# What a nanobody needs to hold a bacterial receiver domain

The residue to look at first on this target is a phenylalanine. It sits on a helix within reach of the binder, with a glutamate and an arginine close by along the same helix, and a second patch nearby carries two lysines. The target is a response regulator receiver domain from Bacteria, the kind of domain that takes up a phosphate group in two-component signalling. The binder is a nanobody. Poses and outcomes alike are computed here, so an experiment could disagree with any of them.

Target sequence: MRKKEDKKRILIVDDDPAILDALRIVLEMEGYEVITLSSTDKIYKEVRSRKPSLILLDIWLPGGIDGTEVTRFIKAQEDLSHISVILISAVSNIRKMFKNSHADDFLAKPFDIDDVIEKANKYL

Starting nanobody: QVQLVESGGGLVQPGGSLRLSCAASGSSISSYYVGWYRQAPGEQRESVASMDFDGRTYYADSVKGRFTISRDNAKNTVALQMNSLKPEDTAVYYCHAFGEEDGELLHYWGQGTQVTVSS

This is the structural model for those sequences.
């Protein structure tokens, strides 16, 4: 048994259950604790209660909500601004939207497993 | 609880201007992020302009320099000045507000107003 140490925690928000499952499997195999949400209404509550170190956030959130606005809101909170945010979206939009988002990085869909692991390790 | 009602949409020729207005009721929007989204037929809804409660503004690249968001907290209203309109600006425009209430991030939407840019 290694010393008791809390796993780094990742929150993933995407309404596609296949994306959530794929990211959960990959990141749990890397030793991370993973929390998933399929909607936006509990993001703020989960962030404050579960205190993830990294959020993977789809730009196209349920209800037509722009994930870059949610990112800017989270980053504006002094006690949450340290949390890394990686935006996920289809390639054609993501560079433009990332530029104004205050996010730390982005992942294009479809994503490579190696790129997901590399980015998680970089920010955790 | 916040209710949002848009007005000011209509038909305009390319190069023209429109001013959209959004009246908020139920609660003050002064502590909320406010904005405008649009949705063209067959497309996903997209953010066009937003403003945080400190007055910082954010615009989609496609409208930057042409559209201006403003708010009047005393009147509880949000506006979108749209200049140099193009056919690709044709969409239903939605007023949007969001903020934290009792630990949840809540989003409020208007019913939408149609903007049509056509010769």
């Amino acid at each position: 048994m290694r010393k008791k140490e809390d796993k780094k925690r990742i929150l993933i928000v995407d309404d596609d259950p296949a994306i959530l499952d794929a990211l959960r499997i990959v990141l749990e195999m890397e030793g991370y604790e993973v929390i998933t949400l399929s909607s936006t209404d509990k993001i703020y509550k989960e962030v404050r209660s579960r205190k993830p170190s990294l959020i993977l956030l789809d730009i196209w959130l349920p209800g037509g909500i722009d994930g870059t606005e949610v990112t800017r809101f989270i980053k504006a909170q002094e006690d949450l601004s340290h949390i890394s945010v990686i935006l996920i979206s289809a390639v054609s939009n993501i560079r433009k939207m990332f530029k104004n988002s205050h996010a730390d990085d982005f992942l294009a869909k479809p994503f490579d497993i190696d790129d997901v692991i590399e980015k998680a390790n970089k920010y955790l | 609880q916040v209710q949002l009602v848009e007005s000011g949409g209509g038909l305009v020729q390319p190069g023209g201007s429109l001013r959209l207005s959004c009246a908020a009721s139920g609660s003050s929007i002064s502590s909320y992020y406010v904005g405008w989204y649009r949705q063209a037929p067959g497309e996903q809804r997209e953010s066009v302009a937003s403003m945080d409660f400190d007055g910082r503004t954010y615009y989609a690249d496609s409208v930057k320099g042409r559209f201006t968001i403003s708010r009047d907290n005393a009147k509880n209203t949000v506006a979108l000045q749209m200049n140099s309109l193009k056919p690709e600006d044709t969409a239903v425009y939605y007023c949007h507000a969001f903020g934290e209430e009792d630990g949840e991030l809540l989003h409020y939407w208007g019913q939408g107003t149609q903007v049509t840019v056509s010769s």

Numbering simply runs along each chain as shown, so it won't match the usual antibody schemes. The phenylalanine is F73 on the target, near E69, V70, R72 and A76. The lysines are K42 and K45, with Y44 between them and D41 just before. In the starting design, Y33, F98 and L105 of the binder all rested against F73, while E104 paired with both lysines. Below, "the template" means the best design so far, and each trial was built from it.

## CDR3 tip and CDR2 edge

Trial 1 was D to N at position 102 of the binder, in CDR3. The old aspartate only grazed the target's K45. Entry D to N at position 102, effect: predicted neutral for binding. The asparagine had no steady partner on the target. Removing a charge that was hardly in use probably costs little, which fits the result. The template stayed as it was.

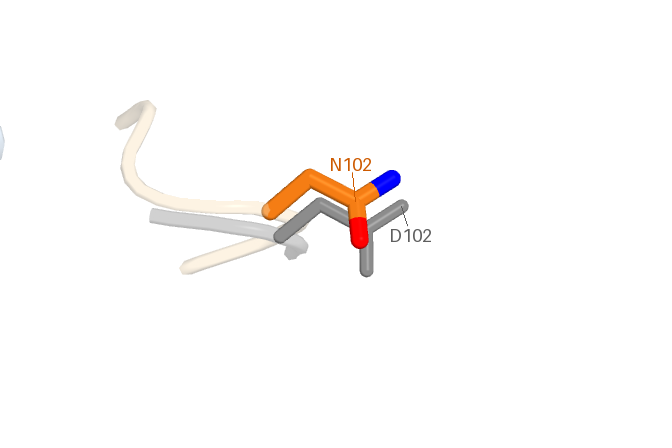
Close-up of D to N at position 102, with the old side chain gray, the new one orange and the target's residues blue; no target residue is close enough to be drawn. Dashes in these pictures mark polar contacts in a single prediction; the text follows the consensus of the predictions, so the two can differ.

Trial 2 combined three changes: S to D at position 50 and Y to R at position 58, both in CDR2, and G to L at position 99 in CDR3. S50 had lightly touched the target's E69 and R72, Y58 had rested on R72 and H102, and G99 had no steady contact. With these three together, predicted binding weakened severely. The model gave no reliable placement for the variant, so there are no new contacts to read. An arginine put where Y58 had met R72 could repel it, but the trial can't say which change did the harm. The template was kept.

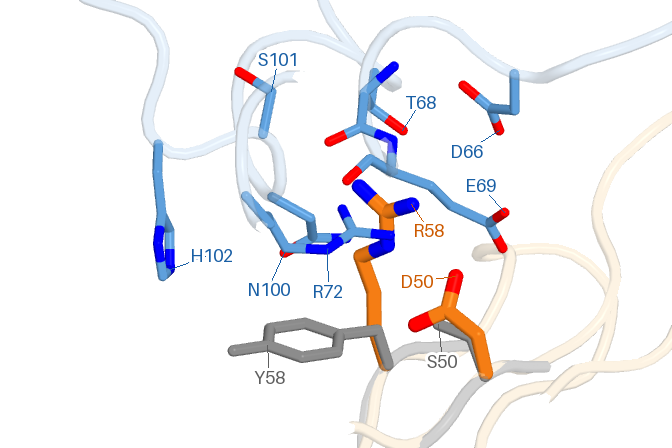
Close-up of S to D at position 50 and Y to R at position 58, laid onto the earlier design's pose, with D66, T68, E69, R72, N100, S101 and H102 of the target.

Trial 3 was E to L at position 100, in CDR3, where the glutamate lay against the target's Y44. Assessed with this change, the binder was predicted to outperform the template. L100 kept Y44 and added F73, while the backbone hydrogen bond between the binder's G103 and K45 disappeared. A greasy side chain likely suits two aromatic neighbours better than a charged one does. L100 became part of the template.

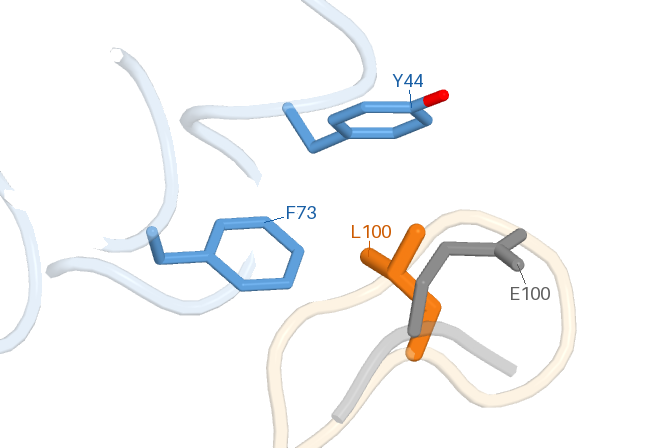
Close-up of E to L at position 100, with Y44 and F73 of the target.

## Around F73

Trial 4 was Y to L at position 33, in CDR1, where the tyrosine sat against F73. Annotation for the binder: this change makes it bind the target worse, by prediction. L33 still met F73. Elsewhere, the binder's F53 picked up A76 and its D61 picked up K96, but L105 let go of V70. Leucine has no aromatic ring to offer F73, which may be part of the cost. The template kept Y33.

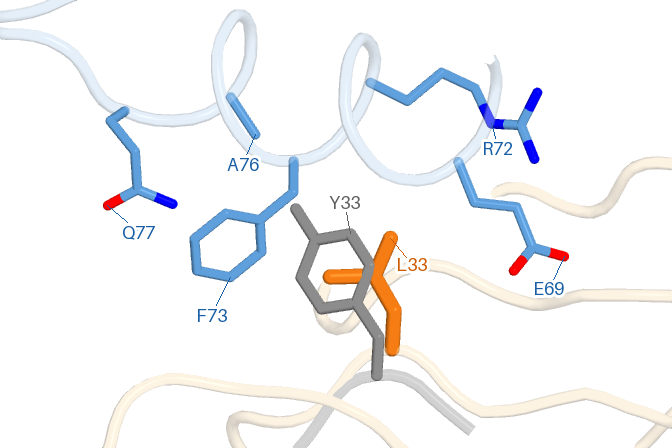
Close-up of Y to L at position 33, with E69, R72, F73, A76 and Q77 of the target.

Trial 5 was F to L at position 98, in CDR3. The phenylalanine lay against E69 and F73. Entry F to L at position 98, effect: strongly unfavorable for binding, as modelled. No dependable pose came out, so the new contacts are unknown. The smaller, non-aromatic side chain may have left F73 poorly covered in this version of the binder. The template kept F98.

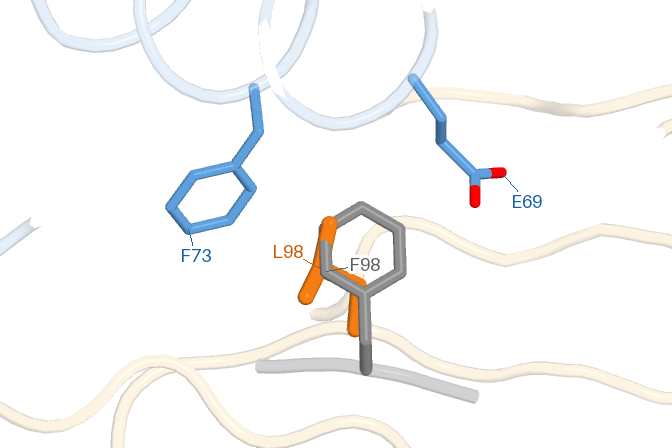
Close-up of F to L at position 98, with E69 and F73 of the target.

Trial 6 brought back Y to L at position 33, now together with D to N at position 54 in CDR2 and E to D at position 104 in CDR3. Y33 touched F73, D54 had no steady contact, and E104 paired with K42 while lying close to D41, which has the same charge. With these three changes, predicted binding improved. L33 reached R72 as well as F73, and N54 made a hydrogen bond to the backbone of A76. D104 paired with both K42 and K45. The binder's D52 gained contact with A76, and F53 with both F73 and A76. The shorter acid may sit more easily beside D41, though credit can't be divided among the three. All three went into the template.

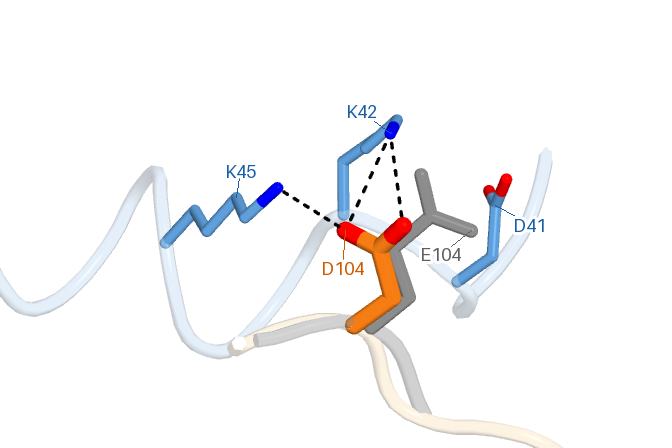
Close-up of E to D at position 104, with D41, K42 and K45 of the target.

## The base of CDR3

Trial 7 paired H to Y at position 96 with H to I at position 107, both in CDR3. H96 made a hydrogen bond to the target's E69, and H107 rested on I65. Assessed with both changes, the binder was predicted to perform like the template. Y96 kept the bond to E69 and added contact with E69 and I65, while I107 stayed on I65. The binder's F98 also reached I65, and its W109 reached G64. The original partners were all kept, which fits a level result, although the extra contacts brought no visible gain. Neither change was carried forward.

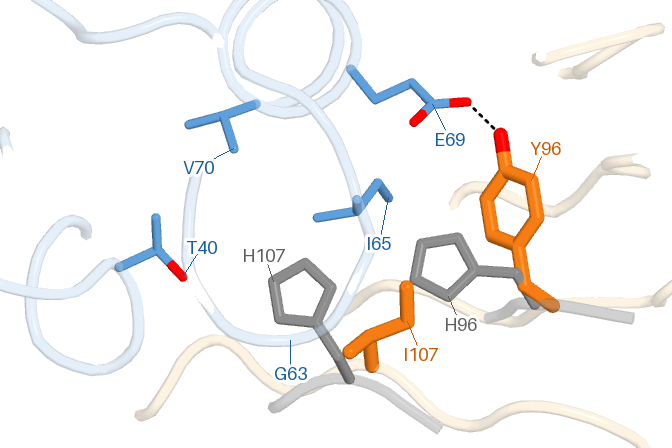
Close-up of H to Y at position 96 and H to I at position 107, with T40, G63, I65, E69 and V70 of the target.

Trial 8 paired F to Y at position 98 with L to P at position 105. F98 now covered E69, V70 and F73. L105 touched D41, I43 and F73, and shared a backbone-to-backbone hydrogen bond with D41. Annotation for the binder: the pair makes it bind the target worse, again by prediction. Y98 held its old partners and gained Y44, including a hydrogen bond. P105 kept D41, picked up Y44, and lost I43, F73 and the backbone bond. Proline has no backbone N–H, so it is a likely suspect for that last loss, but the two changes were never separated. Elsewhere H96 gained E69, while S47 lost its bond to E69, D61 lost K96, and D104 lost its packing on K42. The template was unchanged.

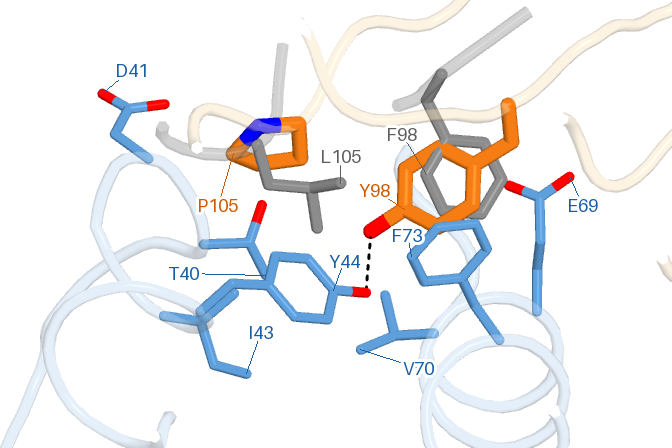
Close-up of F to Y at position 98 and L to P at position 105, with T40, D41, I43, Y44, E69, V70 and F73 of the target.

Trial 9 was F to L at position 98 again, this time in a template that already carried L33, N54 and D104. F98 was covering E69, V70 and F73. Entry F to L at position 98, effect: favorable for binding, by prediction. L98 touched the same three residues. The contacts therefore don't explain the gain. The contrast with trial 5 suggests that the best side chain here depends on what surrounds it. L98 joined the template.

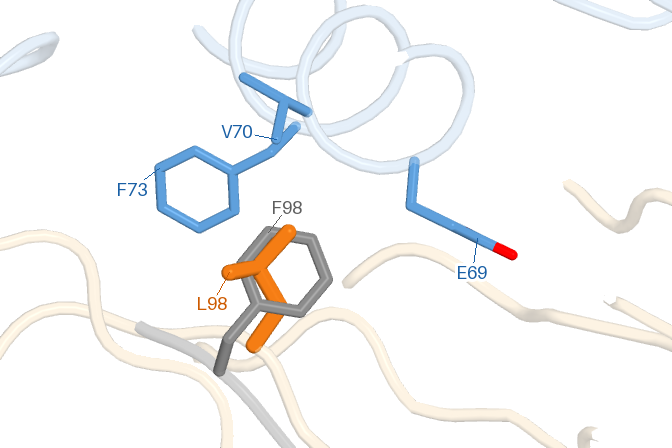
Close-up of F to L at position 98, with E69, V70 and F73 of the target.

## CDR2 against the helix

Trial 10 combined F to M at position 53 with Y to A at position 58, both in CDR2. F53 lay on F73, A76 and Q77, and Y58 on R72 and N100. With both changes, binding was predicted to improve. M53 held F73 and A76 but let Q77 go, and A58 hardly reached R72. Meanwhile the binder's S50 formed a hydrogen bond to R72, and Y37 formed one to the backbone of D66. L33 and L98 both lost contact with F73. Trimming position 58 may have left R72 freer to meet S50, but the pair can't be split. Both changes were kept in the template.

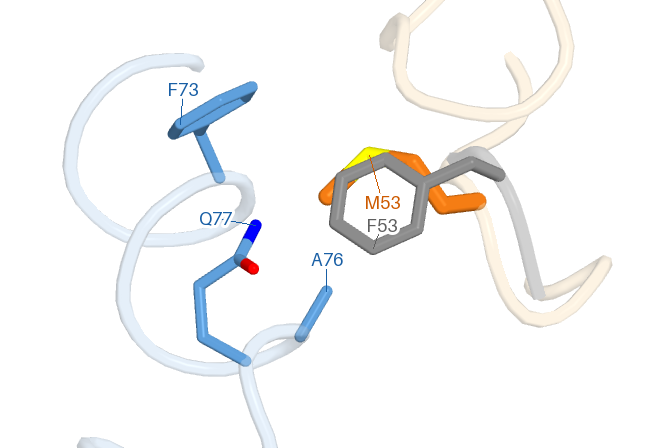
Close-up of F to M at position 53, with F73, A76 and Q77 of the target.

Trial 11 combined L to Y at position 33, A to V at position 58 and G to A at position 103. L33 was touching E69 and R72, A58 only brushed R72, and G103 lay lightly near D41, Y44 and K45. Assessed with all three, the binder was predicted to fall far behind the template. Y33 regained F73 and made a hydrogen bond to R72, V58 met N100, and A103 changed nothing in its surroundings. H96 bonded to E69 and L98 reached F73 again. Against that, S50 lost R72, D61 lost K96, and Y37 traded its bond to the backbone of D66 for one to D66's side chain. The tyrosine may have taken R72 away from S50, though that hardly accounts for so large a drop. The template stood.

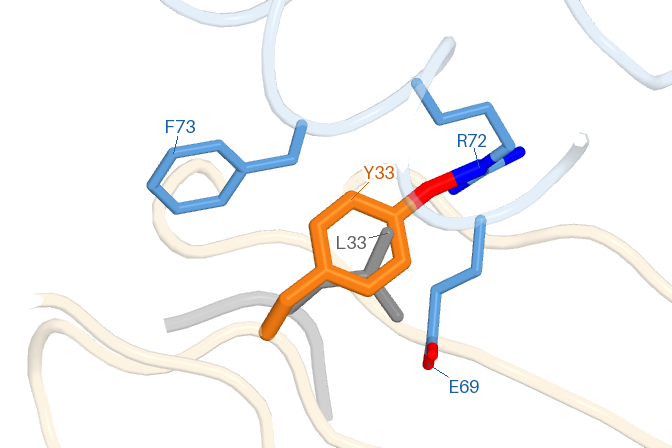
Close-up of L to Y at position 33, with E69, R72 and F73 of the target.

## The lysine patch

Trial 12 was D to S at position 104, where the aspartate paired with K42 and K45 and lay against K42. Annotation for the binder: this change makes it bind the target worse, as predicted. S104 kept only a hydrogen bond to K42. Serine is polar but uncharged, so it probably can't replace the attraction to two lysines. D104 stayed in the template.

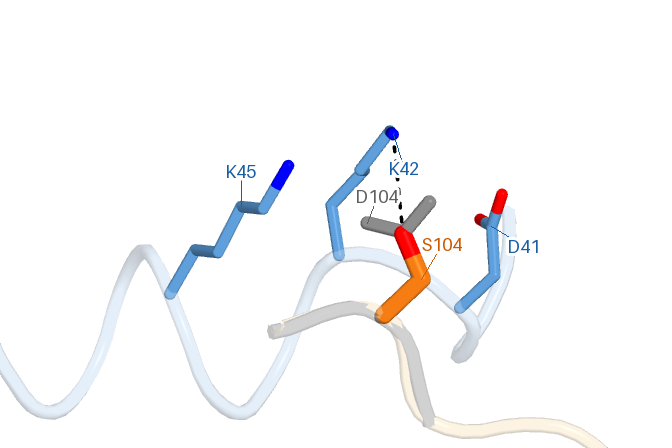
Close-up of D to S at position 104, with D41, K42 and K45 of the target.

Trial 13 was D to K at the same position, 104, replacing the same pairing with K42 and K45. Entry D to K at position 104, effect: strongly unfavorable for binding in the model. K104 turned to D41 and formed a salt bridge there. L33 gained F73 and S47 gained a bond to E69, but D102 lost its backbone hydrogen bond to K45, and L105 lost V70. A positive charge facing two lysines is likely repelled, and one pairing with D41 didn't make up for it. The template still carried D104.

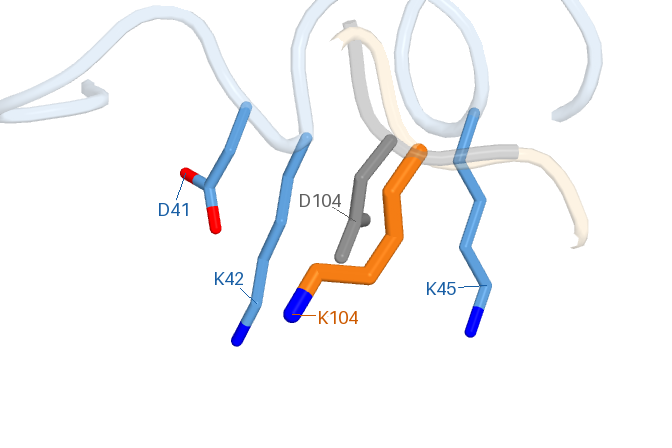
Close-up of D to K at position 104, with D41, K42 and K45 of the target.

## Between CDR2 and CDR3

Trial 14 paired S to H at position 50 with L to K at position 98. S50 had its hydrogen bond to R72, and L98 rested on E69 and V70. With both changes, predicted binding weakened severely. The model could not settle on a placement, so no new contacts can be described. A charged lysine is probably a poor neighbour for V70, but the histidine may share the blame. The template was kept.

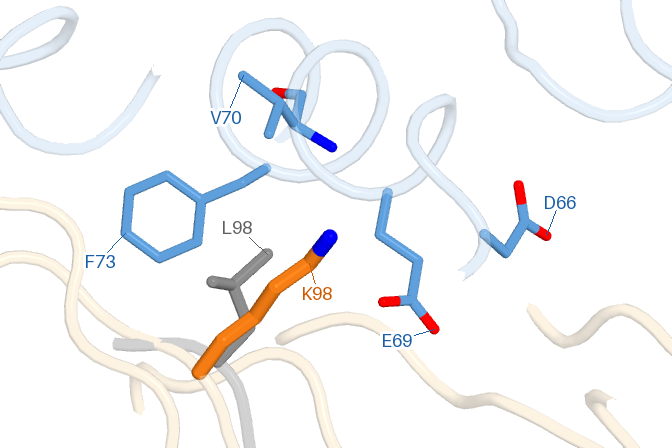
Close-up of L to K at position 98, laid onto the earlier design's pose, with D66, E69, V70 and F73 of the target.

Trial 15 was D to L at position 52, in CDR2, where the aspartate only skimmed R72, A76 and H102. Assessed with this change, the binder was predicted to do far worse than the template. L52 actually made firmer contact with R72 and A76. L33 gained F73, Y37 gained packing on D66, and D61 formed a salt bridge with K99. In exchange, Y37 lost its bond to E69, R56 lost H102, and D61 lost K96. Giving up a negative charge near R72 may matter more than the added greasy contact. The template kept D52.

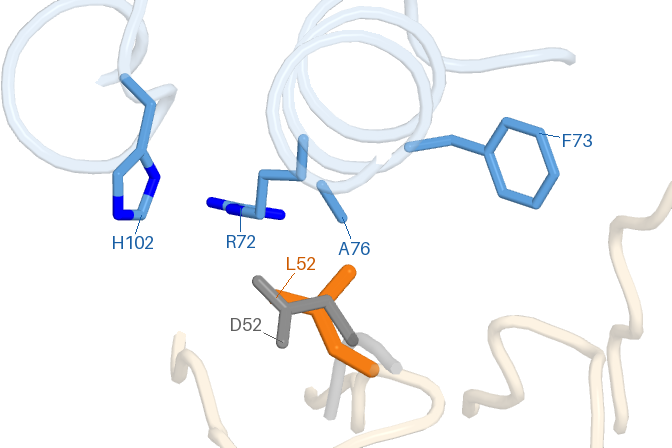
Close-up of D to L at position 52, with R72, F73, A76 and H102 of the target.

Trial 16 was L to F at position 98, where the leucine lay on E69 and V70. Annotation for the binder: this change makes it bind the target much worse, by prediction. F98 held both partners and regained F73, but L105 lost V70 and D61 lost K96. The bulkier ring may have pushed its neighbours out of place, though the contacts alone don't explain a fall this large. L98 remained.

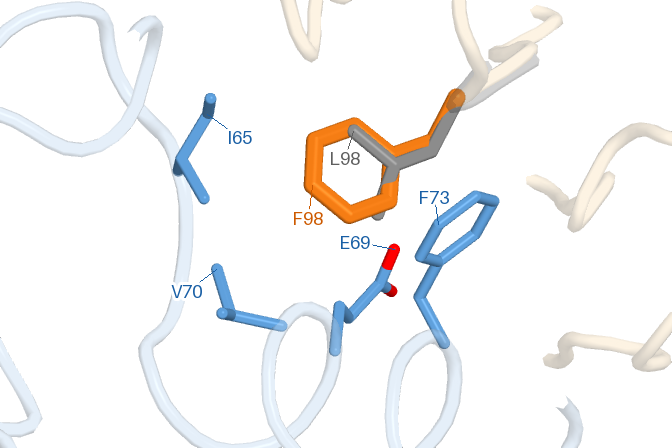
Close-up of L to F at position 98, with I65, E69, V70 and F73 of the target.

## The final complex

The best design overall was the one from trial 10. It differs from the start by L33, M53, N54, A58, L98, L100 and D104, and it is predicted to bind far better than the start, with a confidently modelled interface.

Final nanobody: QVQLVESGGGLVQPGGSLRLSCAASGSSISSYLVGWYRQAPGEQRESVASMDMNGRTAYADSVKGRFTISRDNAKNTVALQMNSLKPEDTAVYYCHALGLEDGDLLHYWGQGTQVTVSS

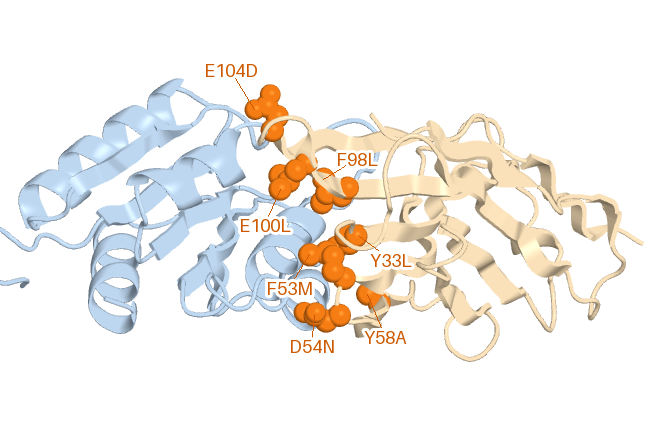
The whole final complex, with the target pale blue, the binder pale orange and the side chains that differ from the start as orange spheres.

## What this target wants from a binder

The predictions favor a greasy centre with an acidic edge. F73 and Y44 want a non-polar side chain at position 100, where leucine beat glutamate in a clean, single-change test. In the final design, M53 and L105 also cover F73. M53 arrived together with A58, so its own share is unknown, and proline at 105 was tried only alongside another change.

The lysine patch gives the clearest lesson. K42 and K45 favor a negative charge at position 104, since serine was predicted worse and lysine far worse. Aspartate replaced glutamate only in company, so the preference between the two acids is less certain.

Position 98 should be greasy, but its best size depends on the surroundings. Leucine failed early, won once positions 33, 54 and 104 had changed, and then clearly beat phenylalanine in the final setting. Position 33 shows a similar dependence: leucine lost alone and won in company, and a later return to tyrosine, made with two other changes, did badly.

In CDR2, the predictions favor keeping D52 near R72. They also lean towards keeping the small serine at 50, which bonds to R72, although both replacements there were tested alongside others. N54 bonds to the backbone of A76, but it was never tested alone. Y37, which bonds to E69 and to the backbone of D66, and D61, which pairs with K96, were never changed, so their importance is only suggested by their contacts.

What to avoid, on these predictions, is positive charge facing the lysines and any assumption that more contact means a better binder. Several variants gained contacts around F73 or R72 and were still predicted to do far worse. It is also worth retesting a failed change once its neighbours have moved.